Student: Here are the two sequences we're working from.
Target, a radical SAM protein from Treponema: MKQKGFYPTEIIFSATNACNLHCEHCFIERNPHKLSIDDAVAFLENCVASAGKTYLINQPDSPAKTNSKEGSLPVIEKIGFSGGEPFLFLDFLTALTKAAVSHDLLFDQIMTNGDWWHEEADLRQTLQILYDSGYDGKIGLSWDTYHGQSTERMKTFIRVVQEIFGADAVNIQAVDEESSRNEFRMTDTVGITETEGVTTYHLPRTYTSDDPRGWKAKHWFKEDYCQGPGNILYIHADGNIAPCCGFANENPSLFIGTIKDSLEQIMQNAASNKIVQLCFEKGLSHERRNIKKQLRSQHKKLPGKTADICTFCDYVCKLKQ
Starting binder, a 63-residue minibinder: MSKRENESNERPLRIYIEILGELLIQLAKGSPYEEQIIEQIIRTIKEIIETSEKIIQYYKENS

Backbone model:
Amino acid sequence: MKQKGFYPTEIIFSATNACNLHCEHCFIERNPHKLSIDDAVAFLENCVASAGKTYLINQPDSPAKTNSKEGSLPVIEKIGFSGGEPFLFLDFLTALTKAAVSHDLLFDQIMTNGDWWHEEADLRQTLQILYDSGYDGKIGLSWDTYHGQSTERMKTFIRVVQEIFGADAVNIQAVDEESSRNEFRMTDTVGITETEGVTTYHLPRTYTSDDPRGWKAKHWFKEDYCQGPGNILYIHADGNIAPCCGFANENPSLFIGTIKDSLEQIMQNAASNKIVQLCFEKGLSHERRNIKKQLRSQHKKLPGKTADICTFCDYVCKLKQ
Amino acid sequence: MSKRENESNERPLRIYIEILGELLIQLAKGSPYEEQIIEQIIRTIKEIIETSEKIIQYYKENS
């Protein structure tokens, strides 16, 4: 049980909020922001240079000077790309790929809707440019009935990815609304299928705390601590940093710094962030009991039950704004 | 698995080995994050094994 605490090993860049599709299950705020390539490379380089270095863990709102500890800064091992549609900012993808390769970082995946190209020729050209920059990670294709993508175009996308990057370079993520809307977390996989070397991860439909559908679970979440979407440095397109890739990461209450901060400063901010403390140290079920008591004194109730700690985390974030 | 696909496993293998070395050094120095470092070590070892198995399978299929 001492595996509590925020200790990230991955950076996910949301280089742009721009997207060529308007999907209902996408939780990303649709602002036309773009990350500075220079700022992102500098941030990546600071994380690499900082790996494993000793730092003094301060909690300024603590009354005890004796509460300071020495810690080791995380060893960041990989980067990933998300956002609106990452391929709309190809220069960012290639620049960060080159920087990551030169600093011996691995790649998780680029999450894409696969529908940003016009003809096979420009699709192939774009993917070849990415390959030539050194990208050797996965390409995650969001393909399901919600996106409205043409089967022909998605099959073309998959084929060209496989021809350039290899047979196992692409995986599909598909939201399966029918399978279980209210008893799953956003990080659950409700099924896995494989066809011709392409793995499809079937995901549940989930909801933010503002949607009444997110509060219709029969049972509360069972886990107290964030173990799923957390323990990453999620870099939003506006430069704010959150500790997870879950949809609550849009809340300012969960921000632990900016792309211009050092890794040490971000870890200091995370250690003193009250929501991070709840999610990674104290437990969300404890906070649920406190909030129920507080609401009862105001003659109010929670909207319902959620099986997804991310829905509840989103609720808590909005309460503490 | 093609030659191109197998070459894509060699870089990750080298990097995971380097990460493991750094984590072992940090563990040997002592750290209040000892459990997080051990967890990362375990995950890194799993990745080394999986990547090595892919490379070995390639050579078996192409011998």
Where does the binder sit?

Tutor: It is two helices joined by a short loop. Helix 1 runs past the target's loops around D104–L106, D136 and G166, then past E77, V75 and G52. The binder's loop places P32 and Y33 by the target's E70, G71, Y7, Y55 and I57. Helix 2 lies along the target's first residues, K2 to T9, and reaches E77. All the structures here, and the direction of every change in binding, come from computation; no measurement has confirmed them.

Student: Take L23F+E35Q first. How does it alter the way the binder recognises the target?

Tutor: In the starting design, L23 on helix 1 packs against the target's V75, and E35 on helix 2 hydrogen-bonds to the backbone of K2. Recognition is predicted to worsen, by a wide margin, so the start remains the running best. F23 still meets V75, but Q35 is only loosely near K2 and K4. One inference is that a negative charge suits those lysines better than a neutral amide, though the pair isn't separated.

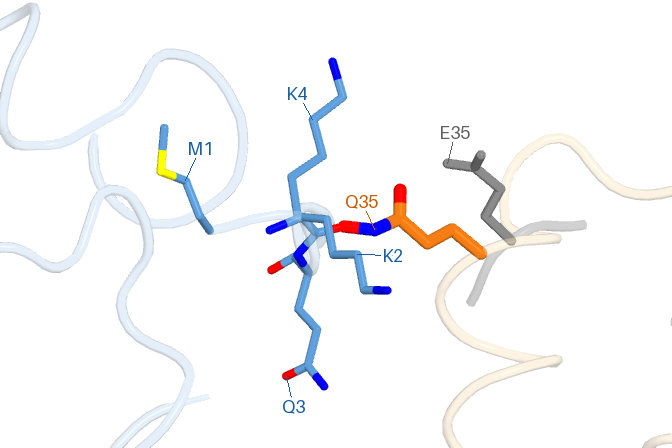
Close-up of E35Q, with the old side chain gray, the new one orange and the target's M1, K2, Q3 and K4 blue. Here and below, any dashes link polar atoms that lie close in one sampled model; the text counts only contacts that most of the models share.

Student: Is R4L+E18R+Q26S+Q36F an upgrade over the running best for binding?

Tutor: R4 bonds to the target's Y131 and to the backbone of I164. E18 sits near D104, like charge to like; Q26 packs on G52; Q36 packs on Y7 and bonds to the backbone of K4. The prediction is a sideways move, and the design isn't carried forward. L4 loses its contacts and S26 touches little, while R18 bonds to D104's backbone and F36 spreads over Q3, K4, G5 and Y7. Perhaps the gains and losses cancel.

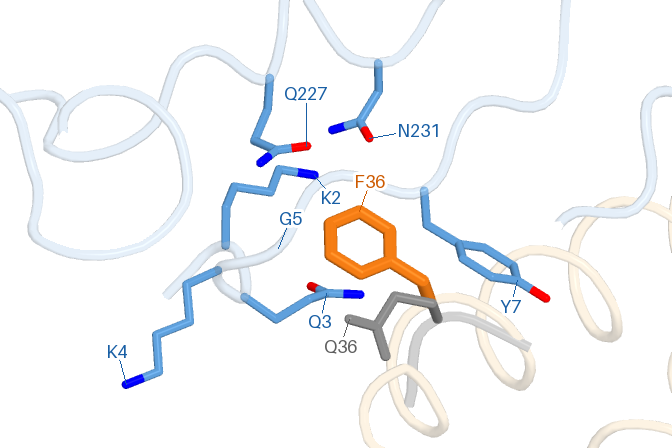
Close-up of Q36F, with the target's K2, Q3, K4, G5, Y7, Q227 and N231.

Student: Describe the change in predicted affinity resulting from I15W+Q26H.

Tutor: I15 packs on the target's D104 and L106, and Q26 on G52. Predicted affinity falls sharply, and the start stays in front. The model can't place this variant with confidence, so there are no new contacts to read. Tryptophan is far bulkier than isoleucine and may not fit, but Q26H could share the blame.

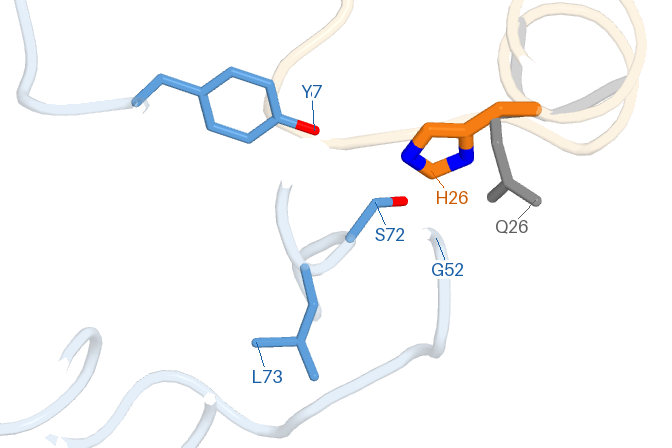
Close-up of Q26H, with the variant laid onto the earlier design's pose and the target's Y7, G52, S72 and L73 drawn.

Student: How does I19A+K54R change recognition?

Tutor: I19 packs against the target's E77, and K54, on helix 2, is only marginally near D168. Recognition is predicted to be much worse, so nothing carries over. Again the model offers no trustworthy placement. Since K54R keeps its positive charge, the side chain lost at 19 is the likelier culprit, but that is an inference.

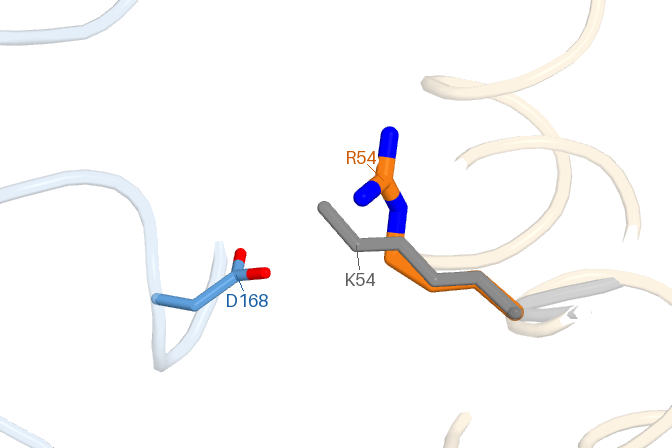
Close-up of K54R, with the variant laid onto the earlier design's pose and the target's D168 drawn.

Student: Is E22W+Q26T an upgrade?

Tutor: E22 lies loosely near the target's A51, G52 and V75, beside Q26, which packs on G52. No, the computed result is a steep downgrade, and the running best is unchanged. W22 only grazes A51, and T26 has just light contacts with Y7, G52, S72 and V75. A large aromatic with so little to rest on probably gains nothing here.

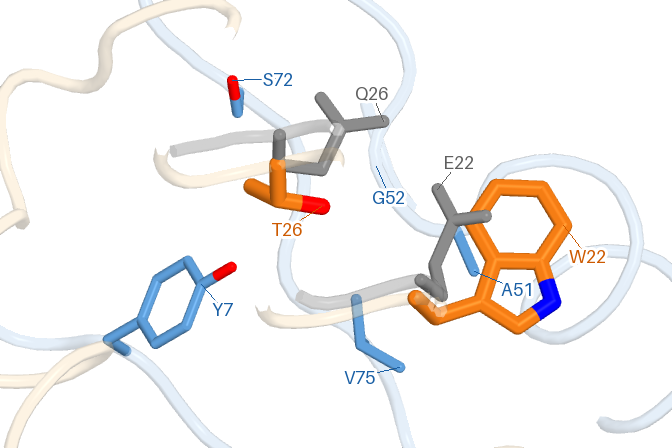
Close-up of E22W and Q26T, with the target's Y7, A51, G52, S72 and V75.

Student: And Y16R+E22K: what happens to predicted affinity?

Tutor: Y16 packs on the target's L106; E22 has the same loose contacts as before. Predicted affinity rises, and this design becomes the running best. R16 still covers L106, while K22 holds nothing steadily. Elsewhere, Q26 now bonds to the backbone of L73 and R43 bonds to T9. Both substitutions add positive charge, which may suit a surface carrying D104 and E77, but their shares can't be told apart.

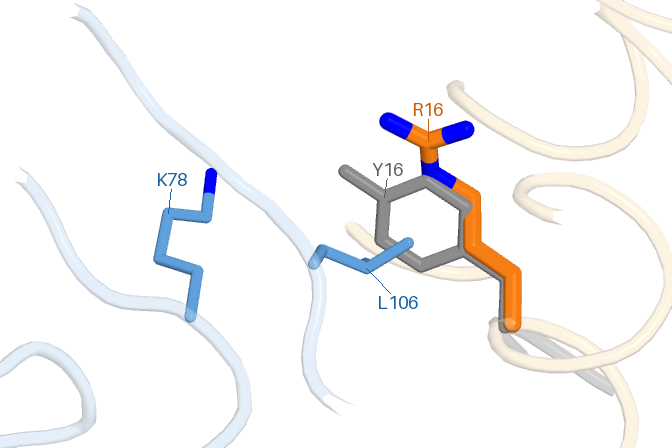
Close-up of Y16R, with the target's K78 and L106.

Student: From that new design, how does E18P+Q36M alter recognition?

Tutor: E18 is still close to the target's D104, and Q36 still packs on Y7 and bonds to K4's backbone. Recognition is predicted to worsen greatly; the running best holds. P18 makes no steady contact, M36 packs on Q3, G5 and Y7, and the whole pose shifts. Proline disrupts helices, and position 18 is within one, so that is the likely fault.

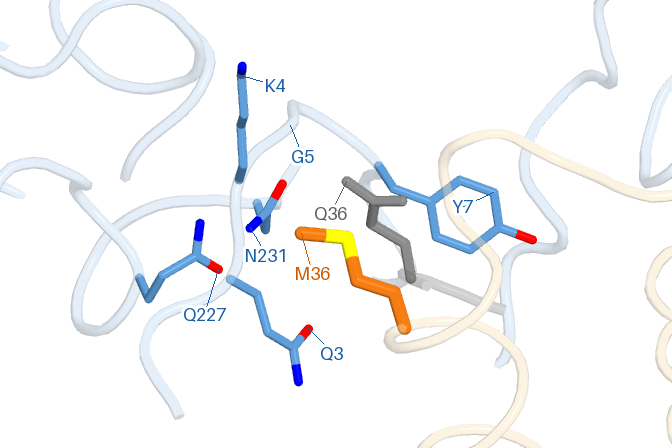
Close-up of Q36M, with the target's Q3, K4, G5, Y7, Q227 and N231.

Student: Is Y33V+Q40R an upgrade over the running best?

Tutor: Y33, in the loop, packs on the target's Y7 and I57 and bonds to Y55. Q40 packs on T9 and bonds to E77 and to V75's backbone. No, it's a predicted downgrade, and a large one, so it is dropped. R40 forms a salt bridge with E77, yet V33 touches nothing steadily. Valine has neither the ring nor the hydroxyl of tyrosine, which may outweigh the new salt bridge.

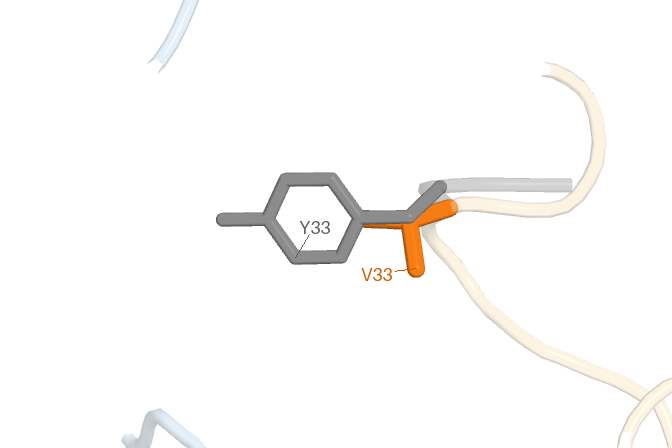
Close-up of Y33V, with the old binder laid onto the new pose and no target residue close enough to be drawn.

Student: Describe the change in predicted affinity for R14Y+P32V+Y33V+Q36T.

Tutor: R14 forms a salt bridge with the target's D104. P32 packs on K69, E70 and G71, and Y33 and Q36 have the contacts already described. Predicted affinity falls steeply, and the running best stays. Y14, V32 and V33 all lack steady contacts; T36 keeps its bond to K4's backbone and packs on Q3 and Y7. Losing the aromatic at 33 fits the result, but so does losing the charge at 14.

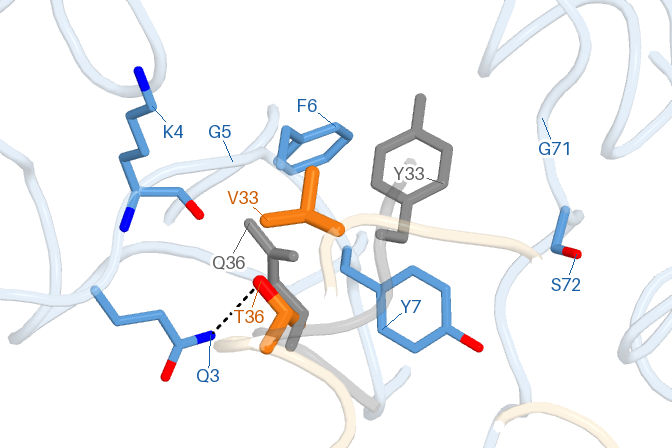
Close-up of Y33V and Q36T, with the target's Q3, K4, G5, F6, Y7, G71 and S72.

Student: How does R4K+R11M alter recognition?

Tutor: R4 holds the target's Y131 and I164's backbone. R11 forms a salt bridge with D136, bonds to the backbone of L105 and packs on V101. Recognition is predicted to be far poorer, and the design is set aside. No reliable pose emerges. Methionine has no charge to pair with D136, a plausible reason, though R4K changes at the same time.

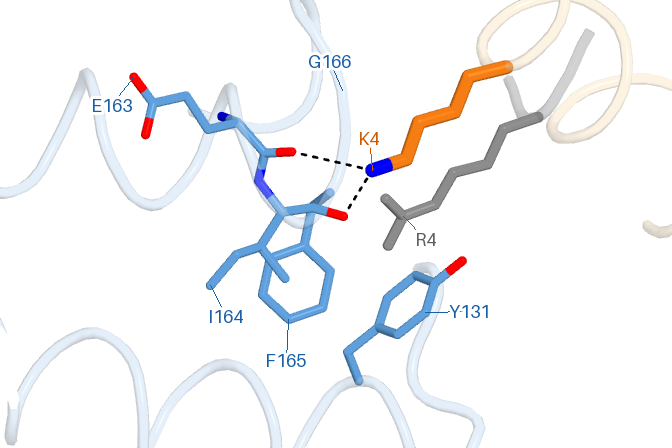
Close-up of R4K, with the target's Y131, E163, I164, F165 and G166.

Student: Is I15V+E18K+P32I+T44K an upgrade?

Tutor: I15 packs on the target's D104 and L106, E18 faces D104, P32 covers K69 to G71, and T44 is just within reach of E77. Yes, it's a predicted upgrade, and all four substitutions carry forward. K18 and K44 form salt bridges with D104 and E77, V15 packs on D104, L105 and L106, and I32 packs on I57. Placing lysines opposite acids is the likeliest help, though nothing isolates it.

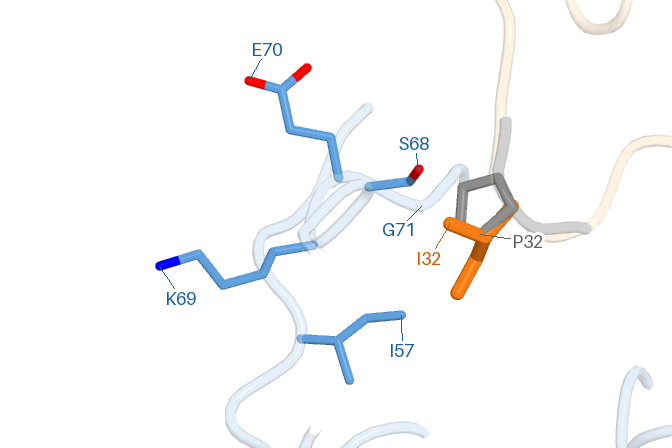
Close-up of P32I, with the target's I57, S68, K69, E70 and G71.

Student: What does E5Q+Y33F do to predicted affinity?

Tutor: E5 packs on the target's G166 and bonds to A167's backbone. Y33 packs on Y7, Y55, I57 and G71 and bonds to Y55. Predicted affinity holds steady, so the running best is kept. Q5 packs on G166 and A167, and F33 keeps all of its predecessor's packing without the bond to Y55. That suggests the ring matters more than the hydroxyl.

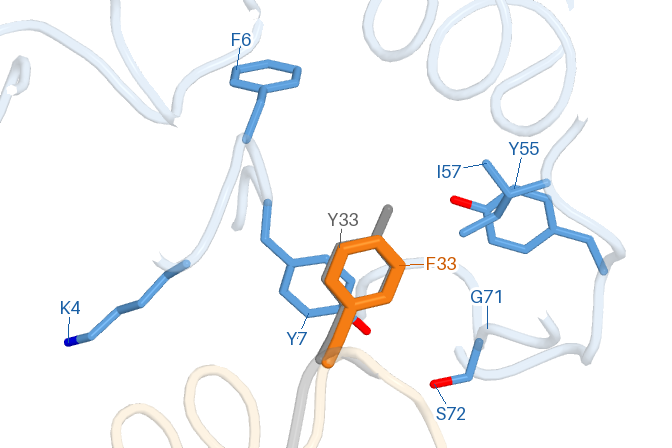
Close-up of Y33F, with the target's K4, F6, Y7, Y55, I57, G71 and S72.

Student: How does P12R+Q26M alter the way the binder recognises the target?

Tutor: P12 packs on the target's D136. Q26 packs on G52 and S72 and bonds to Y7, S72 and L73's backbone. Recognition is predicted to improve, and this becomes the running best. R12 packs on L106 and bonds to D136's backbone; M26 gives up its hydrogen bonds and packs on G52, S72 and V75. A greasy side chain may suit V75 better than an amide, but R12 could equally be responsible.

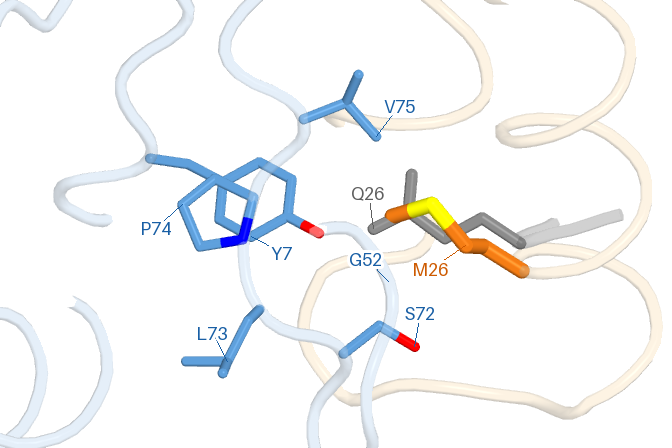
Close-up of Q26M, with the target's Y7, G52, S72, L73, P74 and V75.

Student: Is V15H+E39S an upgrade on that?

Tutor: V15 packs on the target's D104, L105 and L106, while E39 is only faintly near M1. No, it's a predicted downgrade, and the running best stands. H15 bonds to the backbones of E77 and D104, and S39 bonds to Q3, but K18, I19 and K29 each lose a contact. Polar histidine may suit the leucines less well than valine does.

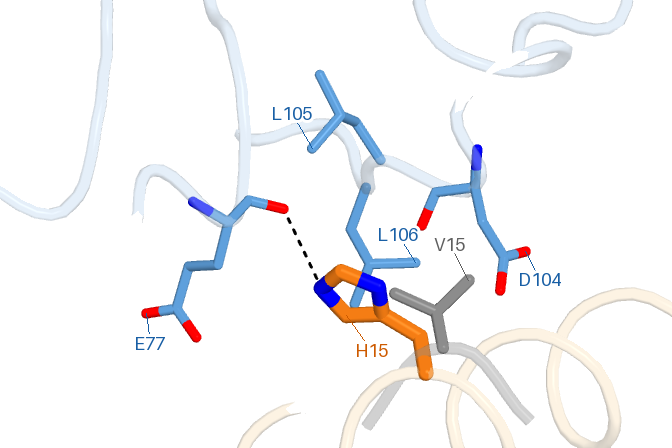
Close-up of V15H, with the target's E77, D104, L105 and L106.

Student: Describe the change in predicted affinity from R16F+I19V.

Tutor: R16 packs on the target's L106 and I19 on E77. Predicted affinity is essentially unchanged, so neither substitution is adopted. F16 still packs on L106, and V19 turns to V75. L106 seems able to accept either an aromatic ring or the long chain of an arginine.

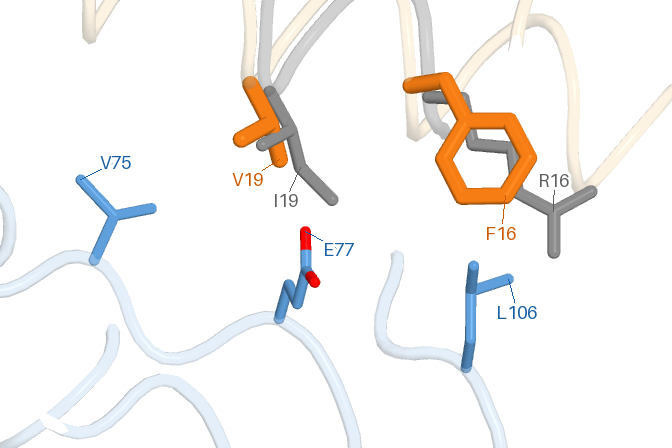
Close-up of R16F and I19V, with the target's V75, E77 and L106.

Student: How does V15M+M26H+S31H+E39V alter recognition?

Tutor: V15 and M26 have the packing already described, S31 bonds to the backbone of the target's S72, and E39 is barely near M1. Recognition is predicted to worsen badly, and the running best survives. M15 loses L105, H26 keeps only G52, H31 packs on G71, and V39 gains M1 and Q3. Y33 also loses Y55 and G71. Histidine's polarity may fit poorly beside V75, but four changes together leave that open.

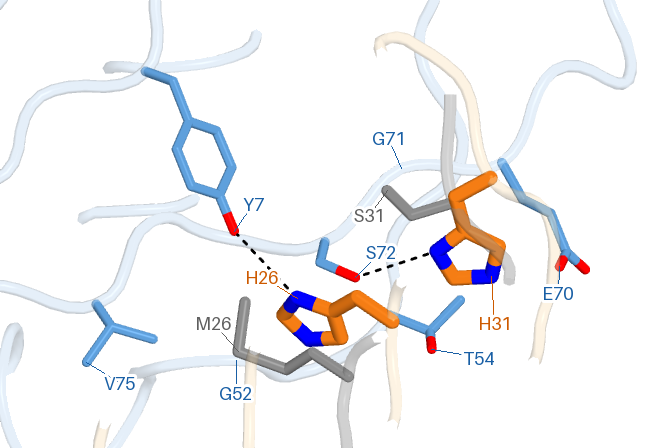
Close-up of M26H and S31H, with the target's Y7, G52, T54, E70, G71, S72 and V75.

Student: So which design is the overall best?

Tutor: The one that gained P12R+Q26M, which also carries Y16R, E22K, I15V, E18K, P32I and T44K. It is predicted to bind far better than the start, with a confidently modelled interface.
Best design: MSKRENESNERRLRVRIKILGKLLIMLAKGSIYEEQIIEQIIRKIKEIIETSEKIIQYYKENS

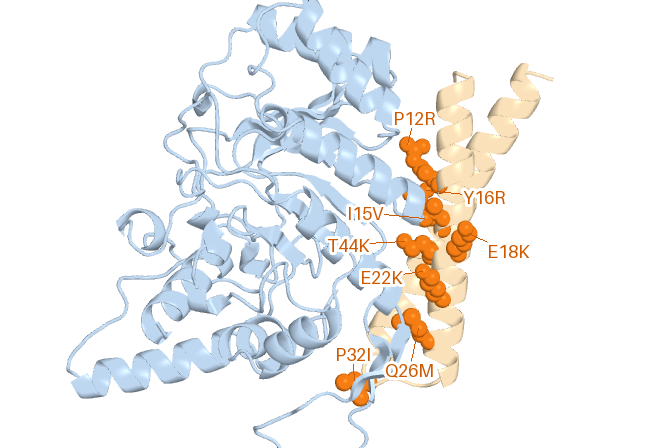
The whole complex, with the target pale blue, the binder pale orange and the side chains that differ from the start shown as orange spheres.

Student: What does this target want from a binder?

Tutor: The predictions favor positive charge opposite its acids: R11 by D136, K18 by D104, and R43 and K44 by E77. They favor an aromatic at 33, among Y7, Y55 and I57; phenylalanine serves about as well as tyrosine, while valine appears only in designs that fall far behind. At 15, a compact greasy residue such as valine looks best by L105 and L106, since tryptophan, histidine and methionine all came in losing combinations. At 26, methionine suits G52, S72 and V75, and histidine is best avoided. Position 19 takes isoleucine or valine, but alanine is a risk; 16 takes arginine or phenylalanine against L106.

Some positions are less certain. Q36 holds K4's backbone and Y7, yet phenylalanine there came at no net cost in one combination. R4 grips Y131, but leucine was tolerated in that same design. E35 may help near K2 and K4, although its contact is absent from the best design's main interface. The clearest things to avoid are a proline inside helix 1 and a negative charge facing D104. Because every design changed several residues at once, these remain leanings rather than rules.